Q: The target is the restriction endonuclease R XbaI from Salipiger mucosus.

Target sequence: MAFAALGVSAEDATNIDLHQSISRLVYRHTGTMMEEVARHCLQRAFPGAGRALIPNTVGDSPKKFEIDCLVEDTDAIEIKWRDATTDGDHVRKEAQRVEATRDAGYTPVRLMFFEPKRPSAIRIQKNLAAHYRGVGGSYHKGDDAFRFIREQTGIDLRTILQEQPTVH

Starting minibinder: RTRKQLLAEASAGLTRIYKSDFAELDAINARAKRLLAAAKGNDKQEKQLRAVLRKVDDAYKILGDGDLRFQALVRVINALN

A model of the two together, with the target as the first chain:
Amino acid sequence: MAFAALGVSAEDATNIDLHQSISRLVYRHTGTMMEEVARHCLQRAFPGAGRALIPNTVGDSPKKFEIDCLVEDTDAIEIKWRDATTDGDHVRKEAQRVEATRDAGYTPVRLMFFEPKRPSAIRIQKNLAAHYRGVGGSYHKGDDAFRFIREQTGIDLRTILQEQPTVH
Amino acid sequence: RTRKQLLAEASAGLTRIYKSDFAELDAINARAKRLLAAAKGNDKQEKQLRAVLRKVDDAYKILGDGDLRFQALVRVINALN
Repeated sequence: MAFAALGVSAEDATNIDLHQSISRLVYRHTGTMMEEVARHCLQRAFPGAGRALIPNTVGDSPKKFEIDCLVEDTDAIEIKWRDATTDGDHVRKEAQRVEATRDAGYTPVRLMFFEPKRPSAIRIQKNLAAHYRGVGGSYHKGDDAFRFIREQTGIDLRTILQEQPTVH
Repeated sequence: RTRKQLLAEASAGLTRIYKSDFAELDAINARAKRLLAAAKGNDKQEKQLRAVLRKVDDAYKILGDGDLRFQALVRVINALN
């Protein structure tokens, strides 16, 4: 109905919806798989590591935050391979996650296996990085994220990714 | 957890991701095919839906190639000393 109010035909609205659904699915699938690869590296070094839930001590929506990988009840690690929406990481909601993580007694860590390129995304990520550092956590992007994995696990994930081609 | 347990957990995780996301893509594919059949005689809509179906075919390839690469990566990582 919102499209009809903007003069978009029902056929064009359906076409837009189908394209968006396919794109969202592909991004989610590939991002989820690569997140699991990074988690597997951490679990290889720290067999007790894995996903965890913490209470949302800042608000009531959501009731809980999911940590992508909690290592030795210490580092609560968020893992990003792609910014599925470069504007989709709301600073307020991510700041709430960081605060809830500290309230649970963990050290917030963020791994971004890419470099943000758009100016608005760069500014958002600088603010988020400052928030992580301000509570004693850490923020790692691009090469620094791969370095974090190598330093914590001994696994050179960048080289492994480069050496496992699907097509030459 | 042991290396064997970690590999089994990764395999189970892949199976869940595979089934869920491919089922969603199957549903999109089926919807697009039904809409194409219903669009008989509407040239613009037929062209739009055939483009959607090409994108669905591309998505199947991307997901399938990704699953194979994931399996290879996890096996290599799991085998490291």

A: All structures and binding changes here are computational predictions, not observations.

Q: The first trial is V52->E in the binder's second helix, where valine rests against target L18 and H19. What is the impact on binding strength?

A: Predicted binding strength increases, and this becomes the parent sequence. E52 keeps both neighbours, while binder A32 and L35 now reach target L18 and T14, and binder Q45 hydrogen-bonds to target N15. Binder Q48 and K55 give up some contacts. The longer side chain may let the helices settle differently.

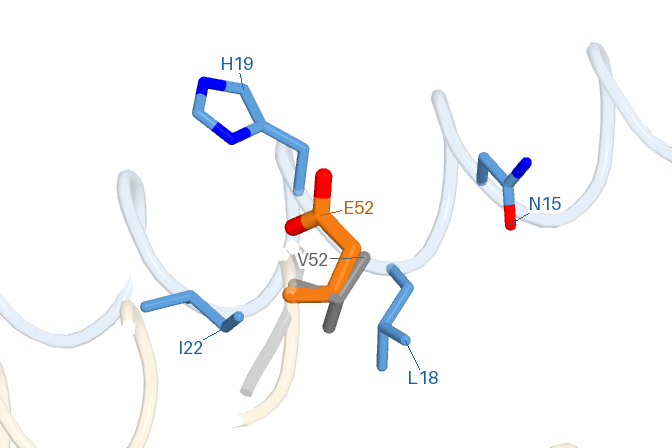
V52->E beside target N15, L18, H19 and I22, with the old side chain gray, the new one orange and target residues blue. The close-ups each come from a single predicted structure, whose polar contacts are dashed; the text goes by what most predictions agree on, which may be fewer bonds.

Q: Binder L6, in the first helix, lies against target Q43. Is binding enhanced by L6->Q?

A: No, it is predicted to be greatly diminished, so the parent sequence stays. Q6 only grazes target H40, Q43, R44 and P47, and binder R1 loses its hydrogen bond to the backbone of target A49. Leucine probably provides a nonpolar anchor that glutamine cannot.

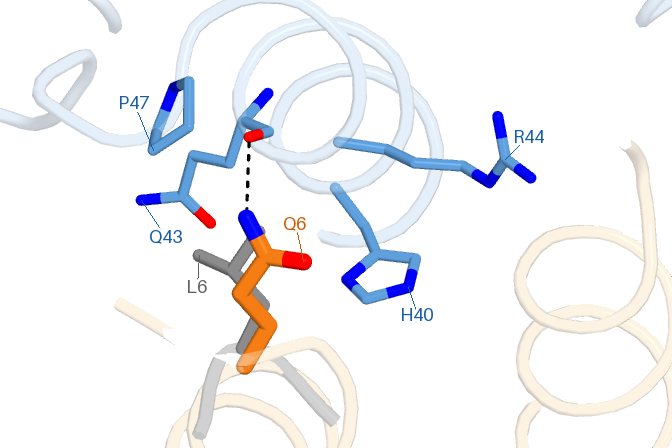
L6->Q with target H40, Q43, R44 and P47.

Q: In the binder's tail, L80 touches target I155 and makes a backbone hydrogen bond with target R44. What consequence does L80->F have?

A: Essentially none for predicted binding, and leucine stays. The ring keeps both interactions and also reaches target G154 and I160. Leucine seems to cover enough of this hydrophobic patch already.

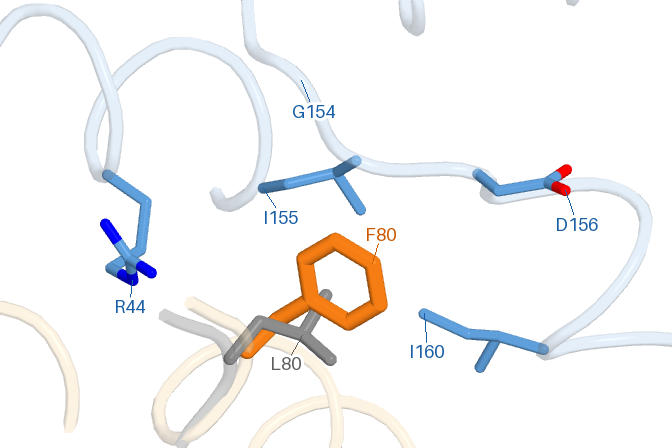
L80->F with target R44, G154, I155 and I160.

Q: Binder E24, in the first helix, leans on target L25 and forms a salt bridge with target R28. What does E24->L do to complex formation?

A: Complex formation is predicted to be strongly disfavoured, and the change is dropped. The variant has no reliable placement on the target, so its contacts are unknown. Leucine cannot pair with arginine, which makes the lost salt bridge a plausible cause.

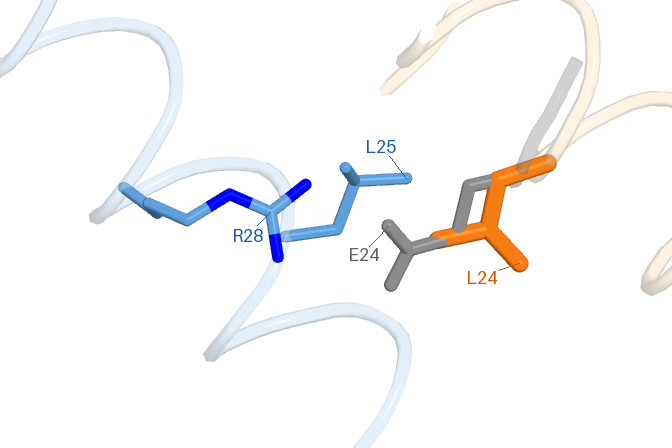
E24->L near target L25 and R28, with the variant laid onto the earlier design's pose.

Q: In the binder's second helix, D67 brushes target M33, and F70 sits against target M33 and M34. Is combining D67->Y and F70->S harmful or helpful?

A: Helpful, the prediction suggests, and both join the parent sequence. Y67 and S70 each contact M33, and binder L73 now reaches M34. Hydrogen bonds also appear from binder L63 to target H29 and from binder R69 to the backbone of target Q164. Moving the aromatic ring one turn along the helix may suit the methionines better, but neither change can be credited separately.

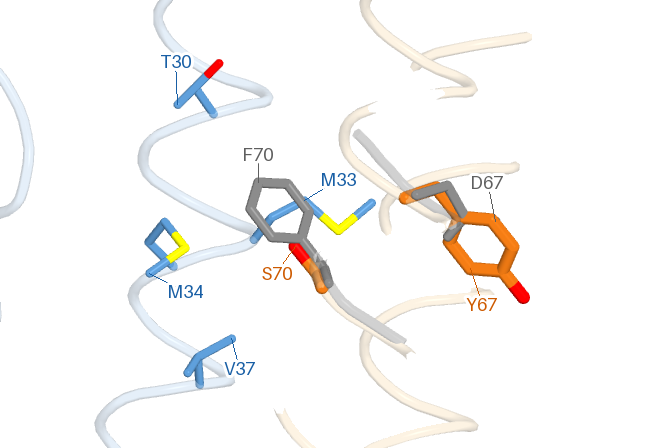
D67->Y and F70->S with target T30, M33, M34 and V37.

Q: Further along that helix, binder L73 nestles among target M34, V37, I160, L161 and Q164. Should I expect L73->F to leave binding intact, or change it?

A: Expect it to leave binding intact; the parent sequence keeps leucine. F73 touches the same residues except I160, and binder R69 loses its hydrogen bond to the L161 backbone. This largely nonpolar site seems to accept either hydrophobic shape.

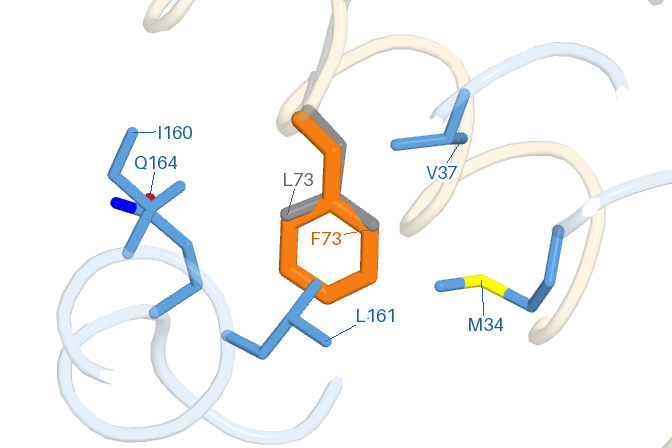
L73->F with target M34, V37, I160, L161 and Q164.

Q: Binder D21, in the first helix, touches target L25 and H29, hydrogen-bonds to H29 and forms a salt bridge with target R28. How does D21->S affect binding strength?

A: Predicted binding strength is about the same, and aspartate stays. Serine preserves the contact and hydrogen bond with H29 but loses L25 and the salt bridge. That charge pair may be dispensable while binder E24 is available to R28.

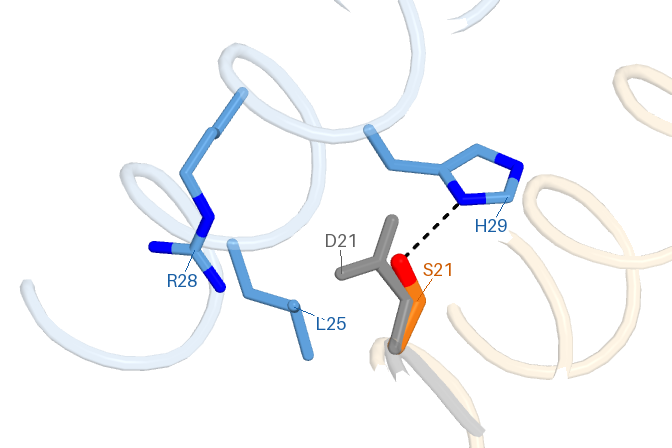
D21->S with target L25, R28 and H29.

Q: Binder R31, in the first helix, forms a salt bridge with target D17. Binder Q45, in the second, touches target E11 and hydrogen-bonds to target N15. Do R31->N and Q45->R together enhance binding?

A: No, predicted binding is essentially unaltered, and neither is kept. N31 loses the salt bridge and only skims target L18. R45 retains glutamine's contacts and adds a hydrogen bond to the E11 backbone, so a loss and a gain might be cancelling.

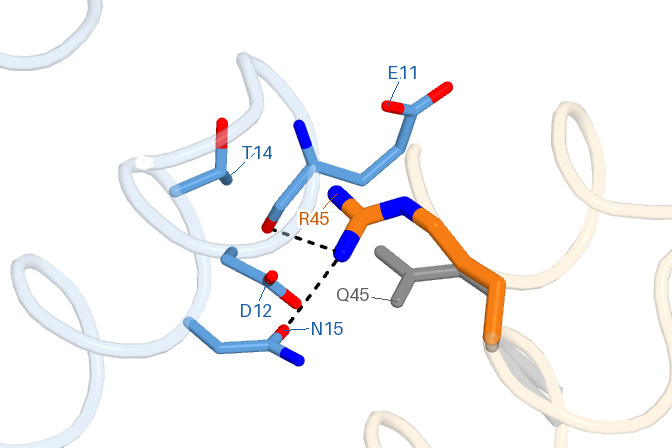
Q45->R with target E11, D12, T14 and N15.

Q: What is the consequence of R31->N alone, at the same binder arginine that pairs with target D17?

A: Predicted binding becomes much weaker, so R31 stays. N31 has no lasting contact with the target, and the binder also loses its links from Q45 to target N15, K55 to target H19 and I17 to target E36. The previous trial differs only by R45, which therefore appears to compensate. This acidic stretch of the target may need an arginine from one binder helix or the other.

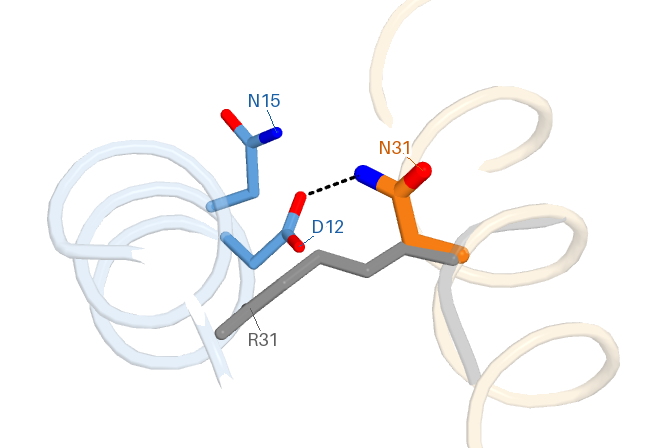
R31->N near target D12 and N15, with the old binder laid onto the new pose.

Q: Binder I17, in the first helix, lies against target T32, M33 and E36. What is the outlook for complex formation with I17->S?

A: It is predicted to be unaffected, and the change is not adopted. Serine makes only faint contact with T32 and M33, while binder K61 gains a hydrogen bond to the backbone of target H168. The contacts do not clearly explain why losing the isoleucine costs so little.

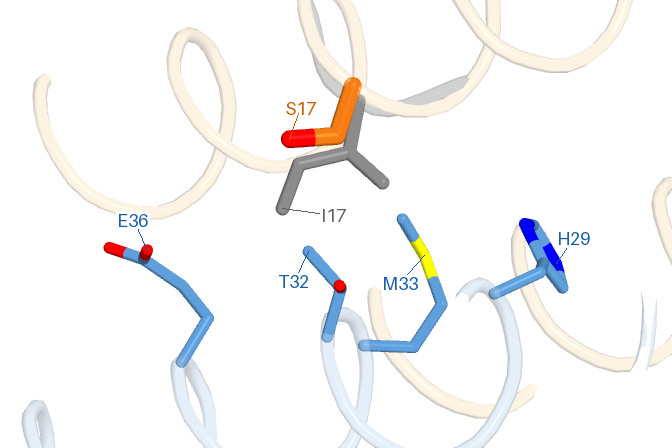
I17->S with target H29, T32, M33 and E36.

Q: Binder G66, in the second helix, is just within reach of target H29. Is G66->L harmful or helpful?

A: Neither, by the prediction, so glycine remains. Leucine rests on target H29 and T30, but binder I62 parts from target V26 and binder L73 from target I160. The added bulk may simply trade one set of contacts for another.

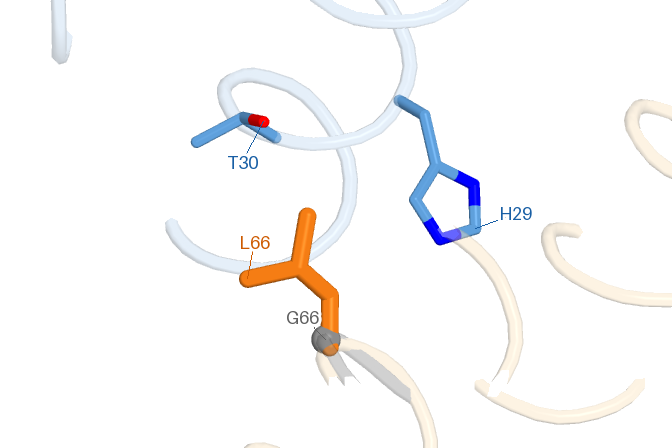
G66->L with target H29 and T30.

Q: Binder E52 sits against target L18 and H19. Should I expect E52->L to change binding?

A: Predicted binding stays intact, and the parent sequence keeps glutamate. L52 adds target I22, and binder K55 gains contacts with target H19, I22 and S23, but the links gained by binder A32, L35 and Q45 in the first trial disappear. Since leucine does about as well, glutamate's advantage over valine probably owes more to reach or helix preference than to charge.

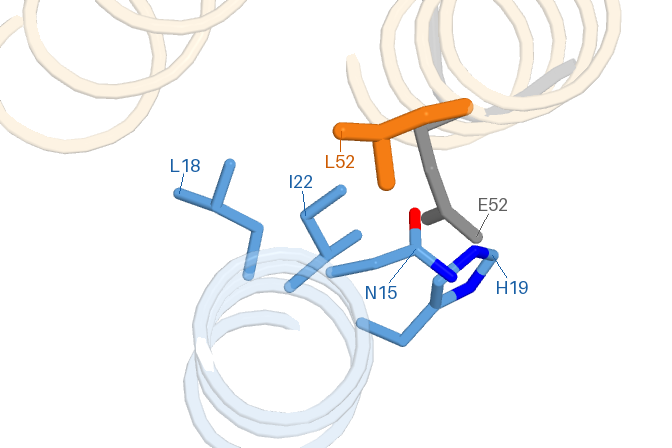
E52->L with target N15, L18, H19 and I22.

Q: Binder N42, in the loop between the helices, hardly meets target E11. What impact does N42->R have?

A: Predicted binding strength is unaffected, and asparagine stays. Arginine is just as loosely associated with E11, and binder Q45 loses its hydrogen bond to target N15. A nearby opposite charge seems to offer little when no salt bridge forms.

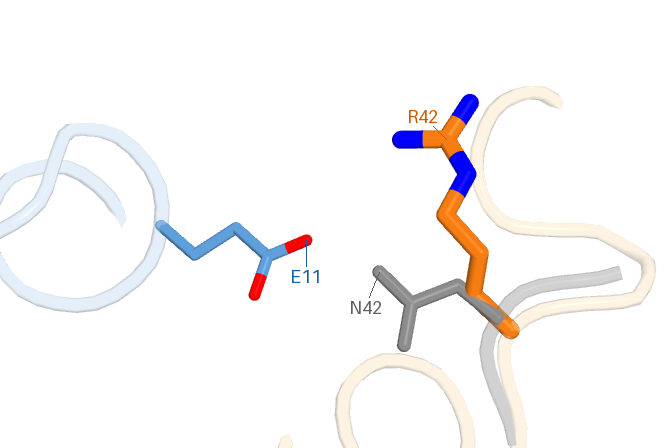
N42->R with target E11.

Q: In the binder's second helix, Q45 contacts target E11 and N15, while L63 touches target H29 and makes a backbone hydrogen bond with it. Is binding enhanced by Q45->R with L63->M?

A: No, it is predicted to be much the same, and both are set aside. R45 again bonds to the E11 backbone. M63 keeps H29 and extends to target L25 and V26, while binder I62 loses V26. Methionine may merely take over a neighbour's contact, and R45 may be redundant with R31 present, though this trial cannot separate the two.

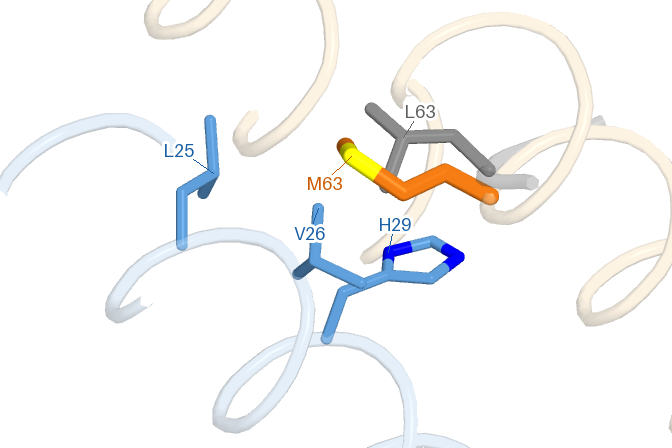
L63->M with target L25, V26 and H29.

Q: In the same helix, binder R69 hydrogen-bonds to the backbone of target L161 and Q164 and touches target T166. Binder A72 grazes Q164. What follows from R69->K with A72->V?

A: Predicted binding is essentially unchanged, and neither is carried forward. K69 loses those bonds and only brushes target V167, while V72 makes no consistent contact. Binder V74 gains a backbone hydrogen bond with target H40, but binder L73 and I77 both lose target I160. The contacts leave the even outcome unexplained.

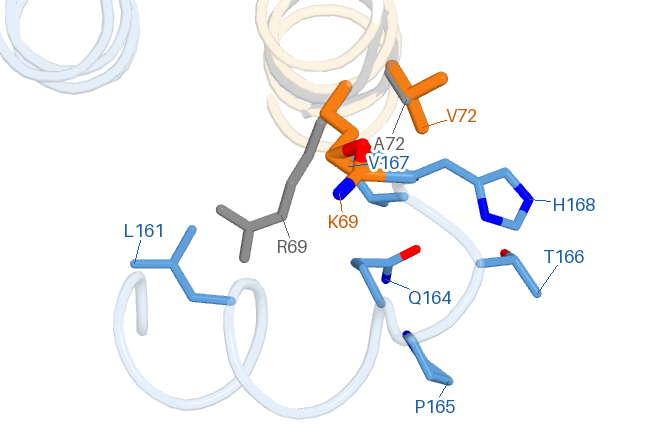
R69->K and A72->V with target L161, Q164, T166 and V167.

Q: Which design is best overall?

A: The one carrying V52->E, D67->Y and F70->S, which is predicted to bind far better than the start, with a confidently modelled interface.

Final sequence: RTRKQLLAEASAGLTRIYKSDFAELDAINARAKRLLAAAKGNDKQEKQLRAELRKVDDAYKILGDGYLRSQALVRVINALN

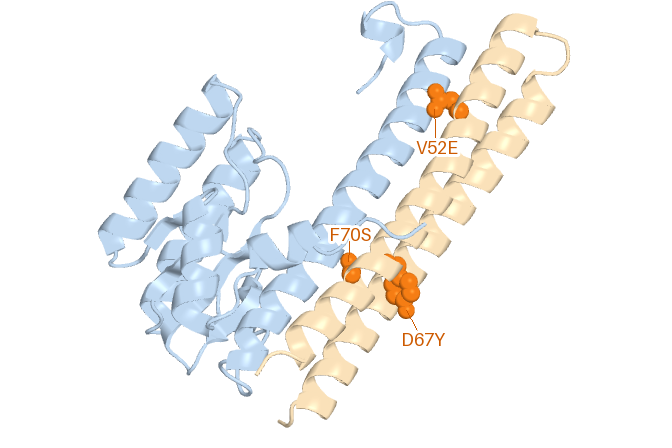
The whole final complex, with the target pale blue, the binder pale orange and side chains that differ from the start as orange spheres.

Q: What does this target want from a binder?

A: The predictions favor three anchors on the binder's first helix: leucine at 6 against target Q43, R44 and P47, glutamate at 24 facing target R28, and arginine at 31 facing target D17. On the second helix, they favor glutamate or leucine over valine at 52, and Y67 together with S70 over target M33. Hydrophobic side chains at binder 73 and 80 suit the target's nonpolar surface, with phenylalanine doing no better than leucine.

Binder positions 17, 21, 42 and 66 tolerate the replacements tried, and extra contacts alone do not ensure stronger predicted binding. The changes to avoid are a polar glutamine at 6, an uncharged leucine at 24, and asparagine at 31 without an arginine at 45.